# A nanobody against a DivIVA domain, swap by swap

The target, a DivIVA domain-containing protein from Microbacterium: MTGSGGLTAAEVAGARIPVRRLGSRYDIADVDRFLNECRATLEAWERARATATGLSAGDVATTSFGSPRGFTPGYDADAVDDLLDRIVVRLRELAG

The starting binder, a 112-residue nanobody: EVQLVESGGGLVQAGGSLRLSCVASGITSFNGRMAWYRQPPGNERDWVATITRGRTFYADSVKGRFTVSRDNAKNTLYLQMNSLEPEDTATYYCWDPRRQIWGQGTLVTVSS

The site combines an acidic helical face (D78, D81, D82, D85), its neighbors V88, V89 and R92, a stretch from G58 running into a loop at T63 to S67, and another loop carrying Y26. Every structure and outcome here is computed, not measured.

Numbering runs sequentially along each chain, without an antibody scheme. Swaps are always in the binder, and the residues they touch are the target's. Each mutant is built on and compared with the incumbent, the best design so far.

## The acidic face and the neighboring loop

Should R53L+P97R bind worse than the starting design? The binder's R53 forms salt bridges with target D78 and D82, while P97 grazes S64 and F65. Yes, it is predicted to be far worse. No reliable pose emerges. Leucine cannot pair with aspartate, which may matter, but either swap could be responsible.

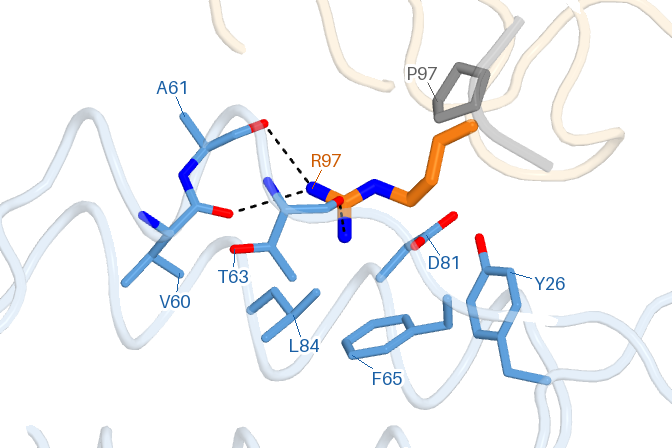
P97R amid target residues including T63, F65 and D81, with the old side chain gray, the new one orange and the target blue. Only one of the repeated predictions is pictured each time, with dashes for its possible hydrogen bonds; a bond that most other predictions lack is treated as absent in the text.

Does T52R+R53K gain or lose affinity? T52 hydrogen-bonds to target D85, next to R53's salt bridges. It loses heavily in the prediction, and the model cannot place it with confidence. Added positive charge seems suited to this face, but a long arginine may crowd the space threonine occupied.

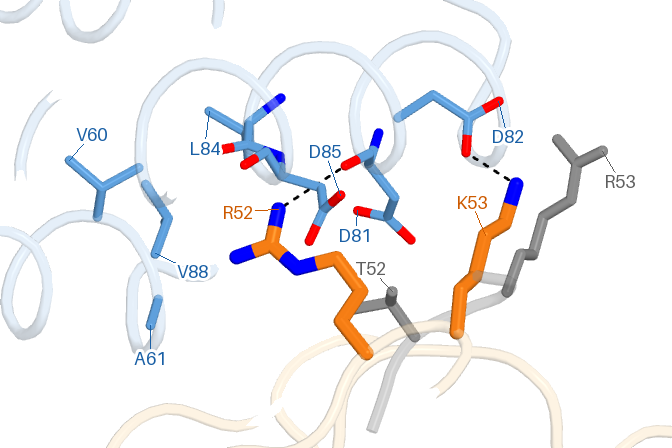
T52R+R53K beside target D81, D82 and D85.

How would Y58H+P97F fare? Y58 hydrogen-bonds through its backbone to target R92, and P97 only skims the loop. Likely better, so it becomes the incumbent. H58 makes slight contact with R92, while F97 lies against T62, T63 and S64. The ring's broader contact could explain the gain, though the swaps are not tested separately.

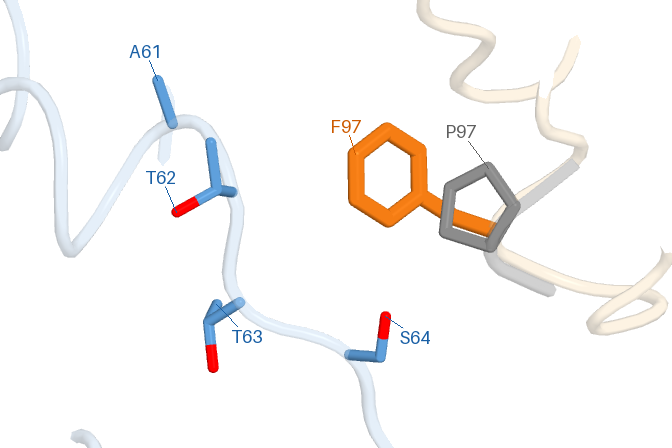
P97F beside target A61, T62, T63 and S64.

Is R55K+R98K beneficial, detrimental or neutral? R55 rests on target D85 and V89. R98 hydrogen-bonds to Y26, leans on Y26 and A77, and pairs with D78 and D81. The prediction is strongly detrimental. K55 loses V89, and K98 touches S24, A77 and D78 but gives up Y26 and D81. Lysine keeps the charge but probably cannot match arginine's flat, branched tip, which engages several partners at once.

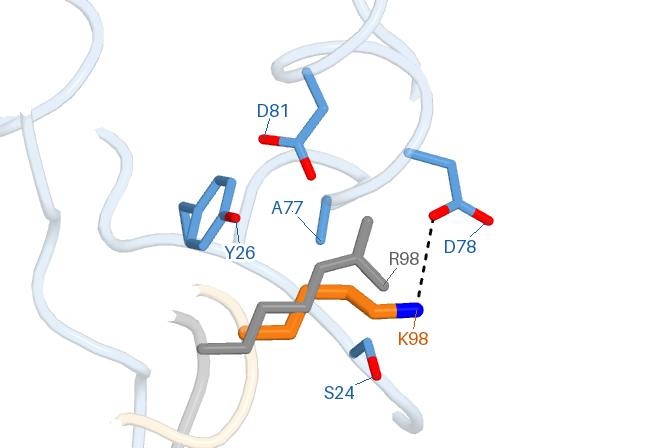
R98K among target S24, Y26, A77, D78 and D81.

Is binding preserved, improved or reduced by R33Y+R53E+G54Q+R98G? R33 hydrogen-bonds to the target backbone at V60, A61 and T63, R53 and R98 hold aspartates, and G54 brushes D85. Predicted binding is sharply reduced, with no trustworthy pose. Stripping arginines and adding a glutamate plausibly spoils the charge match with the acidic face.

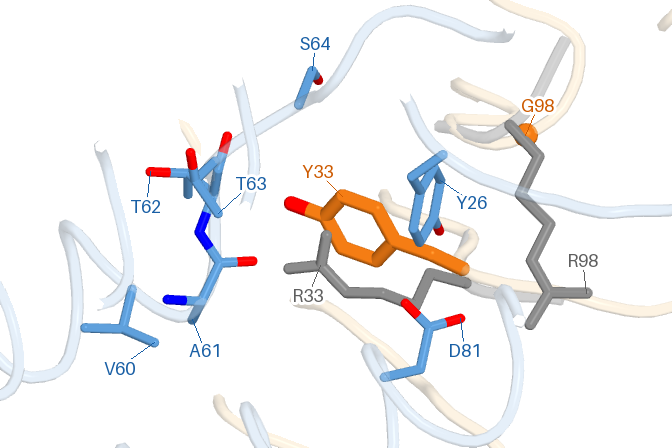
R33Y and R98G, laid onto the earlier design's pose, near target Y26, A61, T63 and D81.

## CDR3 and the target's loops

Could F97L+R98K weaken the interaction? F97 covers target T62 to S64, and R98 links Y26 to D78 and D81. Yes, it likely weakens it greatly. L97 reaches only T62 and K98 only Y26, although the binder's Q100 picks up S64. The lost salt bridges again cast suspicion on lysine at 98.

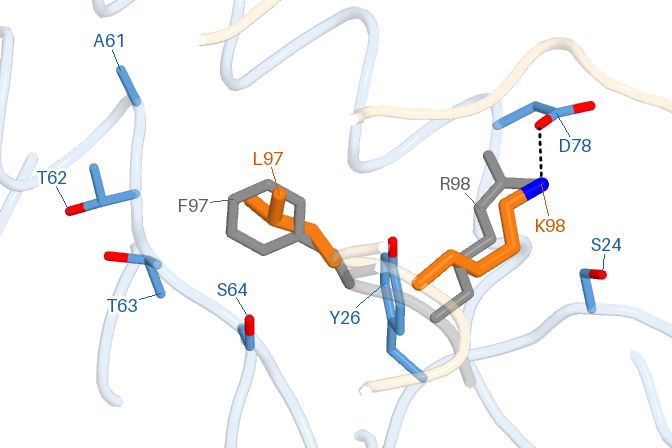
F97L+R98K near target Y26, T62, S64 and D78.

Should T52S+R55L+T56S+F97D bind worse than the incumbent? T52 and R55 meet target D85, R55 also meets V89, T56 grazes R92, and F97 covers the loop. Yes, the model puts it plainly behind. S52 keeps its hydrogen bond and S56 changes little, but L55 loses V89 and D97 retains only S64. The binder's R33 and Q100 also lose bonds to the loop's backbone, suggesting a generally looser fit.

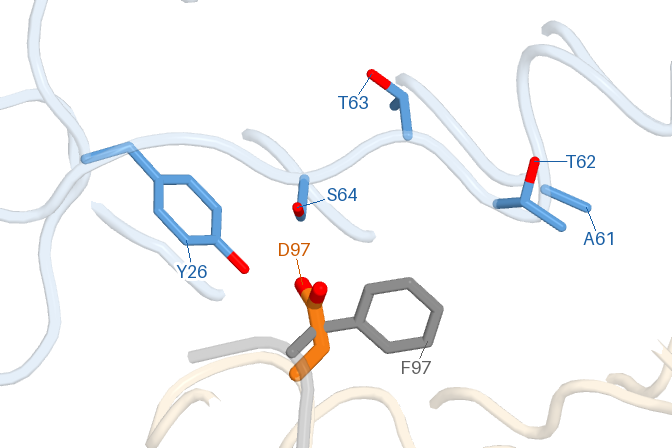
F97D near target Y26, T62, T63 and S64.

Does G54I+W95Q+F97R+R98L gain or lose affinity? G54 and W95 lightly touch target D85 and S64 respectively, F97 lies on the loop, and R98 holds Y26, D78 and D81. A large loss is predicted, without a dependable pose. Leucine can supply none of R98's polar side-chain contacts, which is one plausible cause among several.

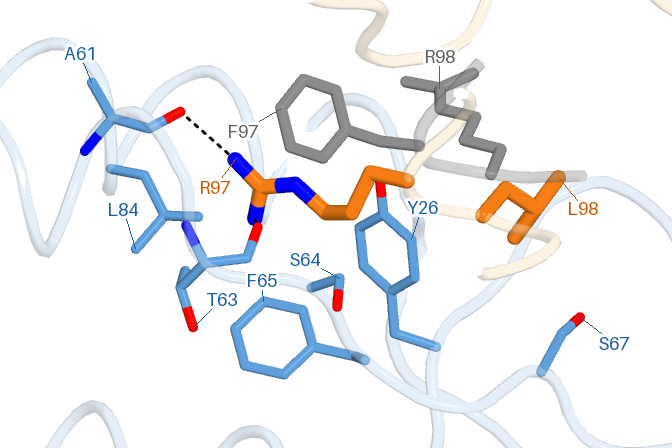
F97R and R98L near target Y26, T63, S64, F65 and S67.

## Where the CDRs meet helix and loop

How would R33K+T52R+R55V+F57L fare? R33 binds the target backbone, T52 and R55 sit on D85, and F57 spreads over A61, D85, V88, V89 and R92. Likely worse. R52 forms salt bridges with D78, D81, D82 and D85, so arginine can fit there. But K33 loses T63 and D81, and neither V55 nor L57 reaches V89. The new charge pairs apparently do not repay the lost packing and hydrogen bonding.

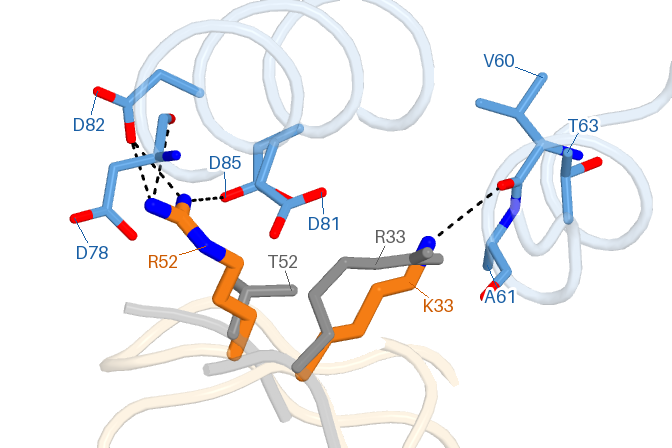
R33K and T52R near target A61, T63, D78, D81, D82 and D85.

Is R53K+Q100R beneficial, detrimental or neutral? R53 pairs with target D78 and D82, and Q100 hydrogen-bonds to the backbone of F65. It is predicted to be neutral, and the incumbent stays. K53 keeps the D78 salt bridge, and R100 rests against F65. Lysine seems tolerable at 53, unless R100 is masking a cost.

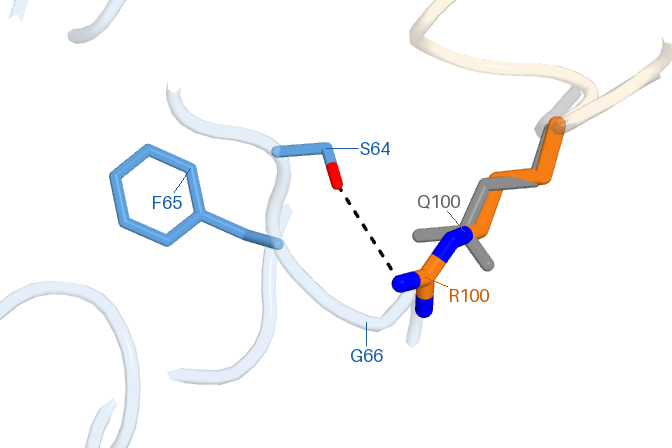
Q100R beside target S64, F65 and G66.

Is binding preserved, improved or reduced by R33I+F57Y? R33 bonds to the target backbone and touches D81, while F57 covers the patch around V88 and V89. The model has it greatly reduced and finds no convincing pose. Isoleucine's side chain cannot donate hydrogen bonds, and tyrosine brings a hydroxyl to a partly greasy surface, so either could hurt.

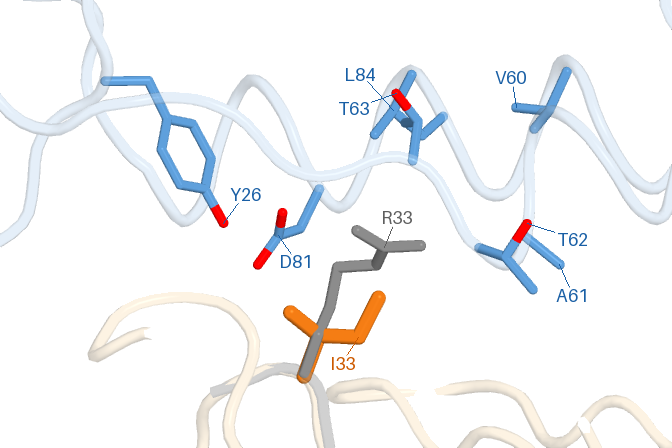
R33I, laid onto the earlier design's pose, near target V60, A61, T63 and D81.

Could R53H+F97W weaken the interaction? R53 holds target D78 and D82, and F97 sits against T62 to S64. Yes, a severe weakening is expected, and the pose is uncertain. Histidine is short and mostly uncharged, probably a poor partner for the aspartates, while tryptophan may be too bulky for the loop.

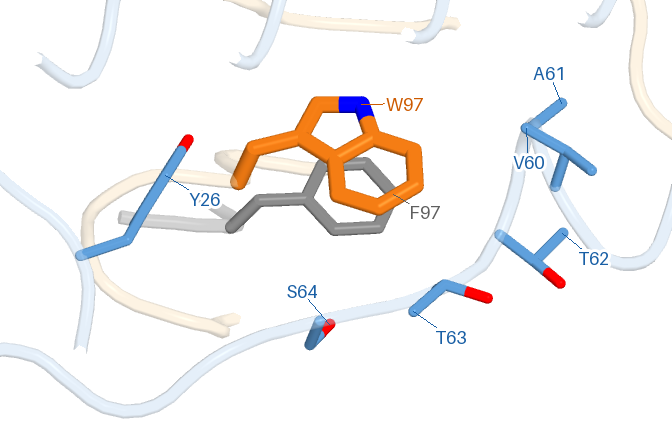
F97W near target Y26, T62, T63 and S64.

Should T50S+R55G+F57Y+F97L bind worse? T50 hydrogen-bonds to the backbone of target A61, R55 and F57 share D85 and V89, and F97 covers the loop. Yes, far worse by prediction. S50 drops its bond, G55 has no lasting contact, Y57 leaves D85 and V89, and L97 keeps only T62. The binder's R33 gains a salt bridge to D81 and G54 a backbone bond to D85, but the lost packing probably outweighs them.

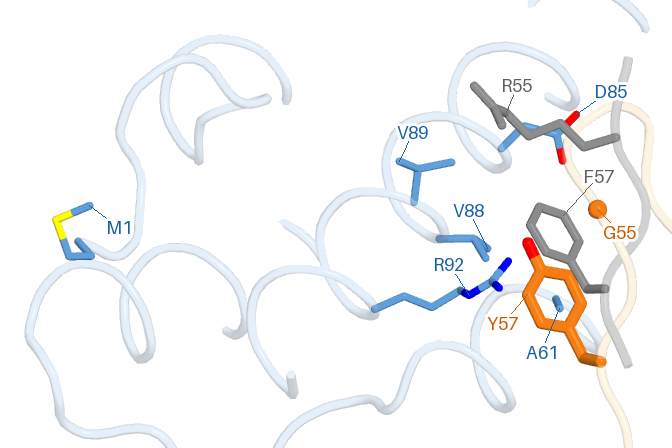
F57Y and R55G near target A61, D85, V88, V89 and R92.

## Positions 95 and 97 at the loop

Does W95T+F97S gain or lose affinity? W95 just reaches target S64, and F97 lies along T62 to S64. Neither: computed affinity is about the same, and the incumbent stays. T95 has no stable contact and S97 merely skims S64. A ring at 97 therefore looks dispensable, at least alongside T95, which tempers the packing explanation for Y58H+P97F.

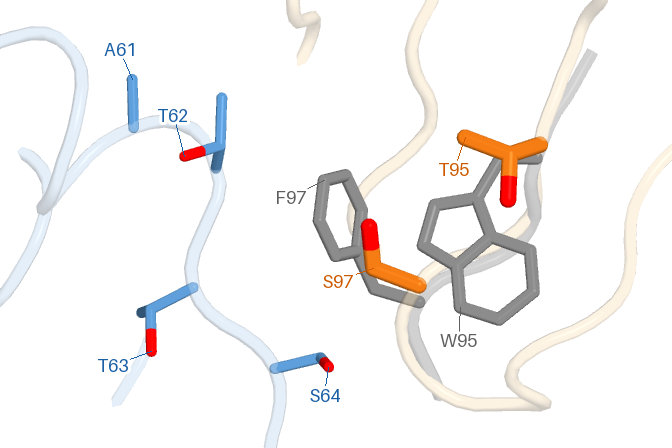
W95T+F97S near target A61, T62, T63 and S64.

How would T52S+F97Y fare? T52 both bonds to and nestles against target D85, and F97 lines the loop. Likely far worse. S52 keeps the hydrogen bond without the packing, and Y97 touches only T62. These modest changes do not readily explain so large a drop.

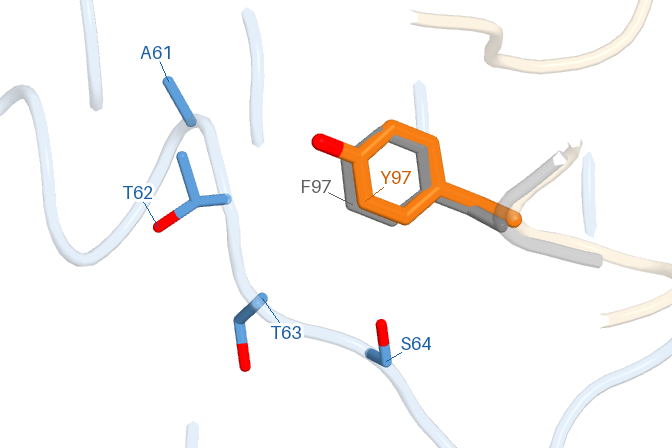
F97Y beside target A61, T62, T63 and S64.

## CDR2 along the helix, with CDR1 and CDR3

Is R55Y+Q100R beneficial, detrimental or neutral? R55 lies across target D85 and V89, and Q100 bonds to the F65 backbone. It is predicted to be beneficial and becomes the incumbent. Y55 keeps D85 and V89, while R100 leans on F65. Q100R also appeared in a neutral mutant, so Y55 is the likelier contributor. Its rigid ring may suit V89, which lysine, leucine, valine and glycine all missed.

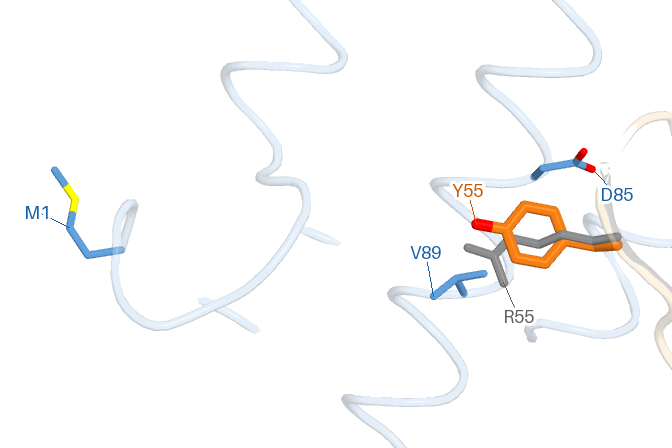
R55Y near target M1, D85 and V89.

Is binding preserved, improved or reduced by N31D+R53D+G54L+F57W? N31 has no regular partner, R53 pairs with target D78 and D82, G54 brushes D85, and F57 covers V88 and V89. Predicted binding falls steeply, with no credible pose. Aspartate at 53 would face like charges, and tryptophan may overfill the space at 57.

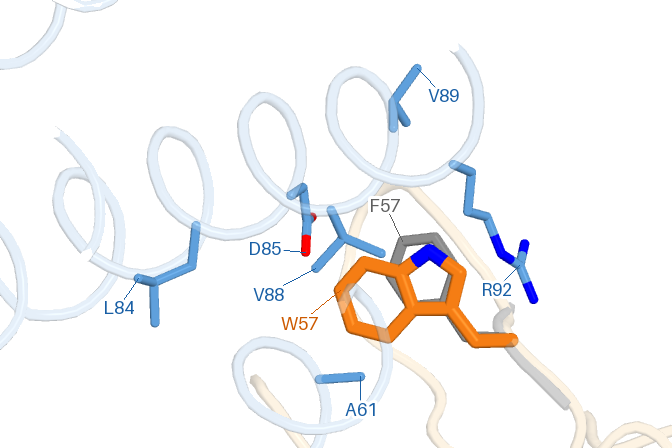
F57W, laid onto the earlier design's pose, near target D85, V88, V89 and R92.

Could N31L+G32L+G54R+F97N weaken the interaction? N31 and G32 make no consistent contact, G54 grazes target D85, and F97 rests on the loop. Unlikely: it is predicted to strengthen it, and becomes the incumbent. L31 stays clear, L32 brushes D78, R54 pairs with D82, and N97 bonds to the T63 backbone while touching S64. The binder's R33 trades its V60 and A61 backbone bonds for salt bridges to D81 and D85. Better charge matching may explain the gain, but no swap is isolated.

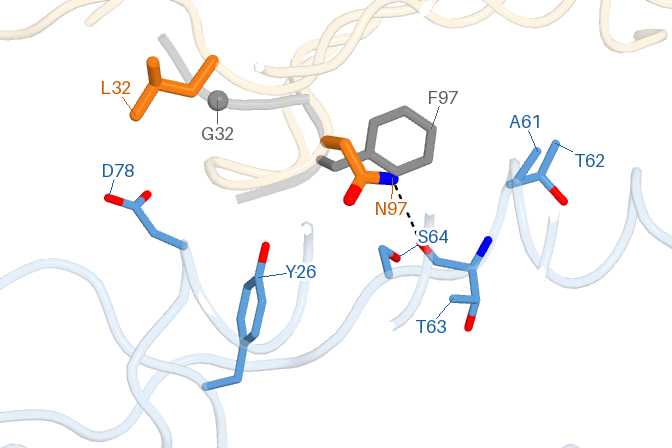
F97N and G32L near target T62, T63, S64 and D78.

Should R53L+W95Y+N97H+R98L bind worse? R53 pairs with target D82, W95 skims S64, N97 bonds to T63, and R98 ties together Y26, A77, D78 and D81. Yes, the prediction is far worse. Y95 and H97 hydrogen-bond to S64, and L98 finds S24, Y26 and S67, but neither leucine can form a salt bridge. Extra loop contacts seem unable to replace the grip on the aspartates.

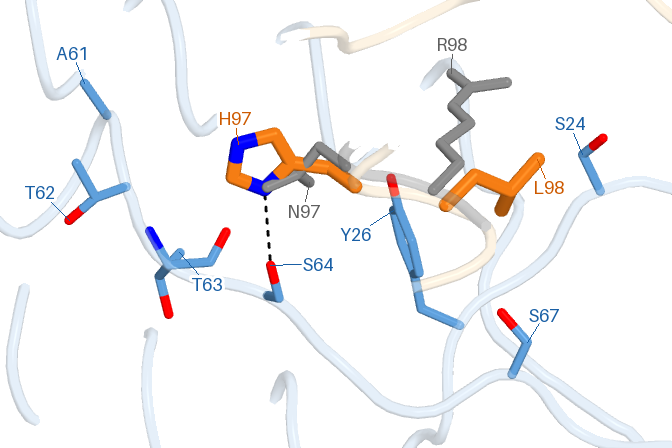
R98L and N97H near target S24, Y26, T63, S64 and S67.

## What this target wants

The best design carries N31L+G32L+G54R+R55Y+Y58H+P97N+Q100R. It has a confidently modelled interface and is predicted to bind far better than the start.

Its sequence: EVQLVESGGGLVQAGGSLRLSCVASGITSFLLRMAWYRQPPGNERDWVATITRRYTFHADSVKGRFTVSRDNAKNTLYLQMNSLEPEDTATYYCWDNRRRIWGQGTLVTVSS

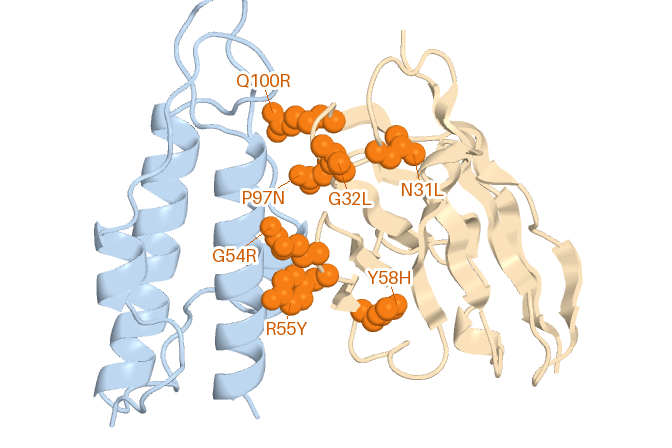
The final complex, with the target pale blue, the binder pale orange and side chains that differ from the start as orange spheres.

The predictions favor positive charge facing the target's D78, D81, D82 and D85, supplied by the binder's R33, R53, R54 and R98. Every mutant that replaces R98, even with lysine, fares far worse, and none that replaces R33 keeps pace. Position 53 tolerates lysine in one combination, while neutral or acidic residues there appear only in large losses.

Along the helix, the models favor threonine at 52 against target D85, tyrosine at 55 over V89, and phenylalanine at 57 over V88 and V89. The binder's framework also contributes, with W47 on target G58, A61 and T62, and D60 paired with R92.

At the target's loop, the favored design uses N97 to bond to the T63 backbone and R100 to meet S64 and F65. Position 97 follows no simple size rule: phenylalanine and serine also appear in competitive designs, whereas leucine, tyrosine, tryptophan, histidine, arginine and aspartate appear only in poorer ones.

Since all these swaps come in combinations, individual preferences remain inferences. The broad pattern is to avoid removing the arginines, adding acids opposite the aspartates, or uncovering target V89.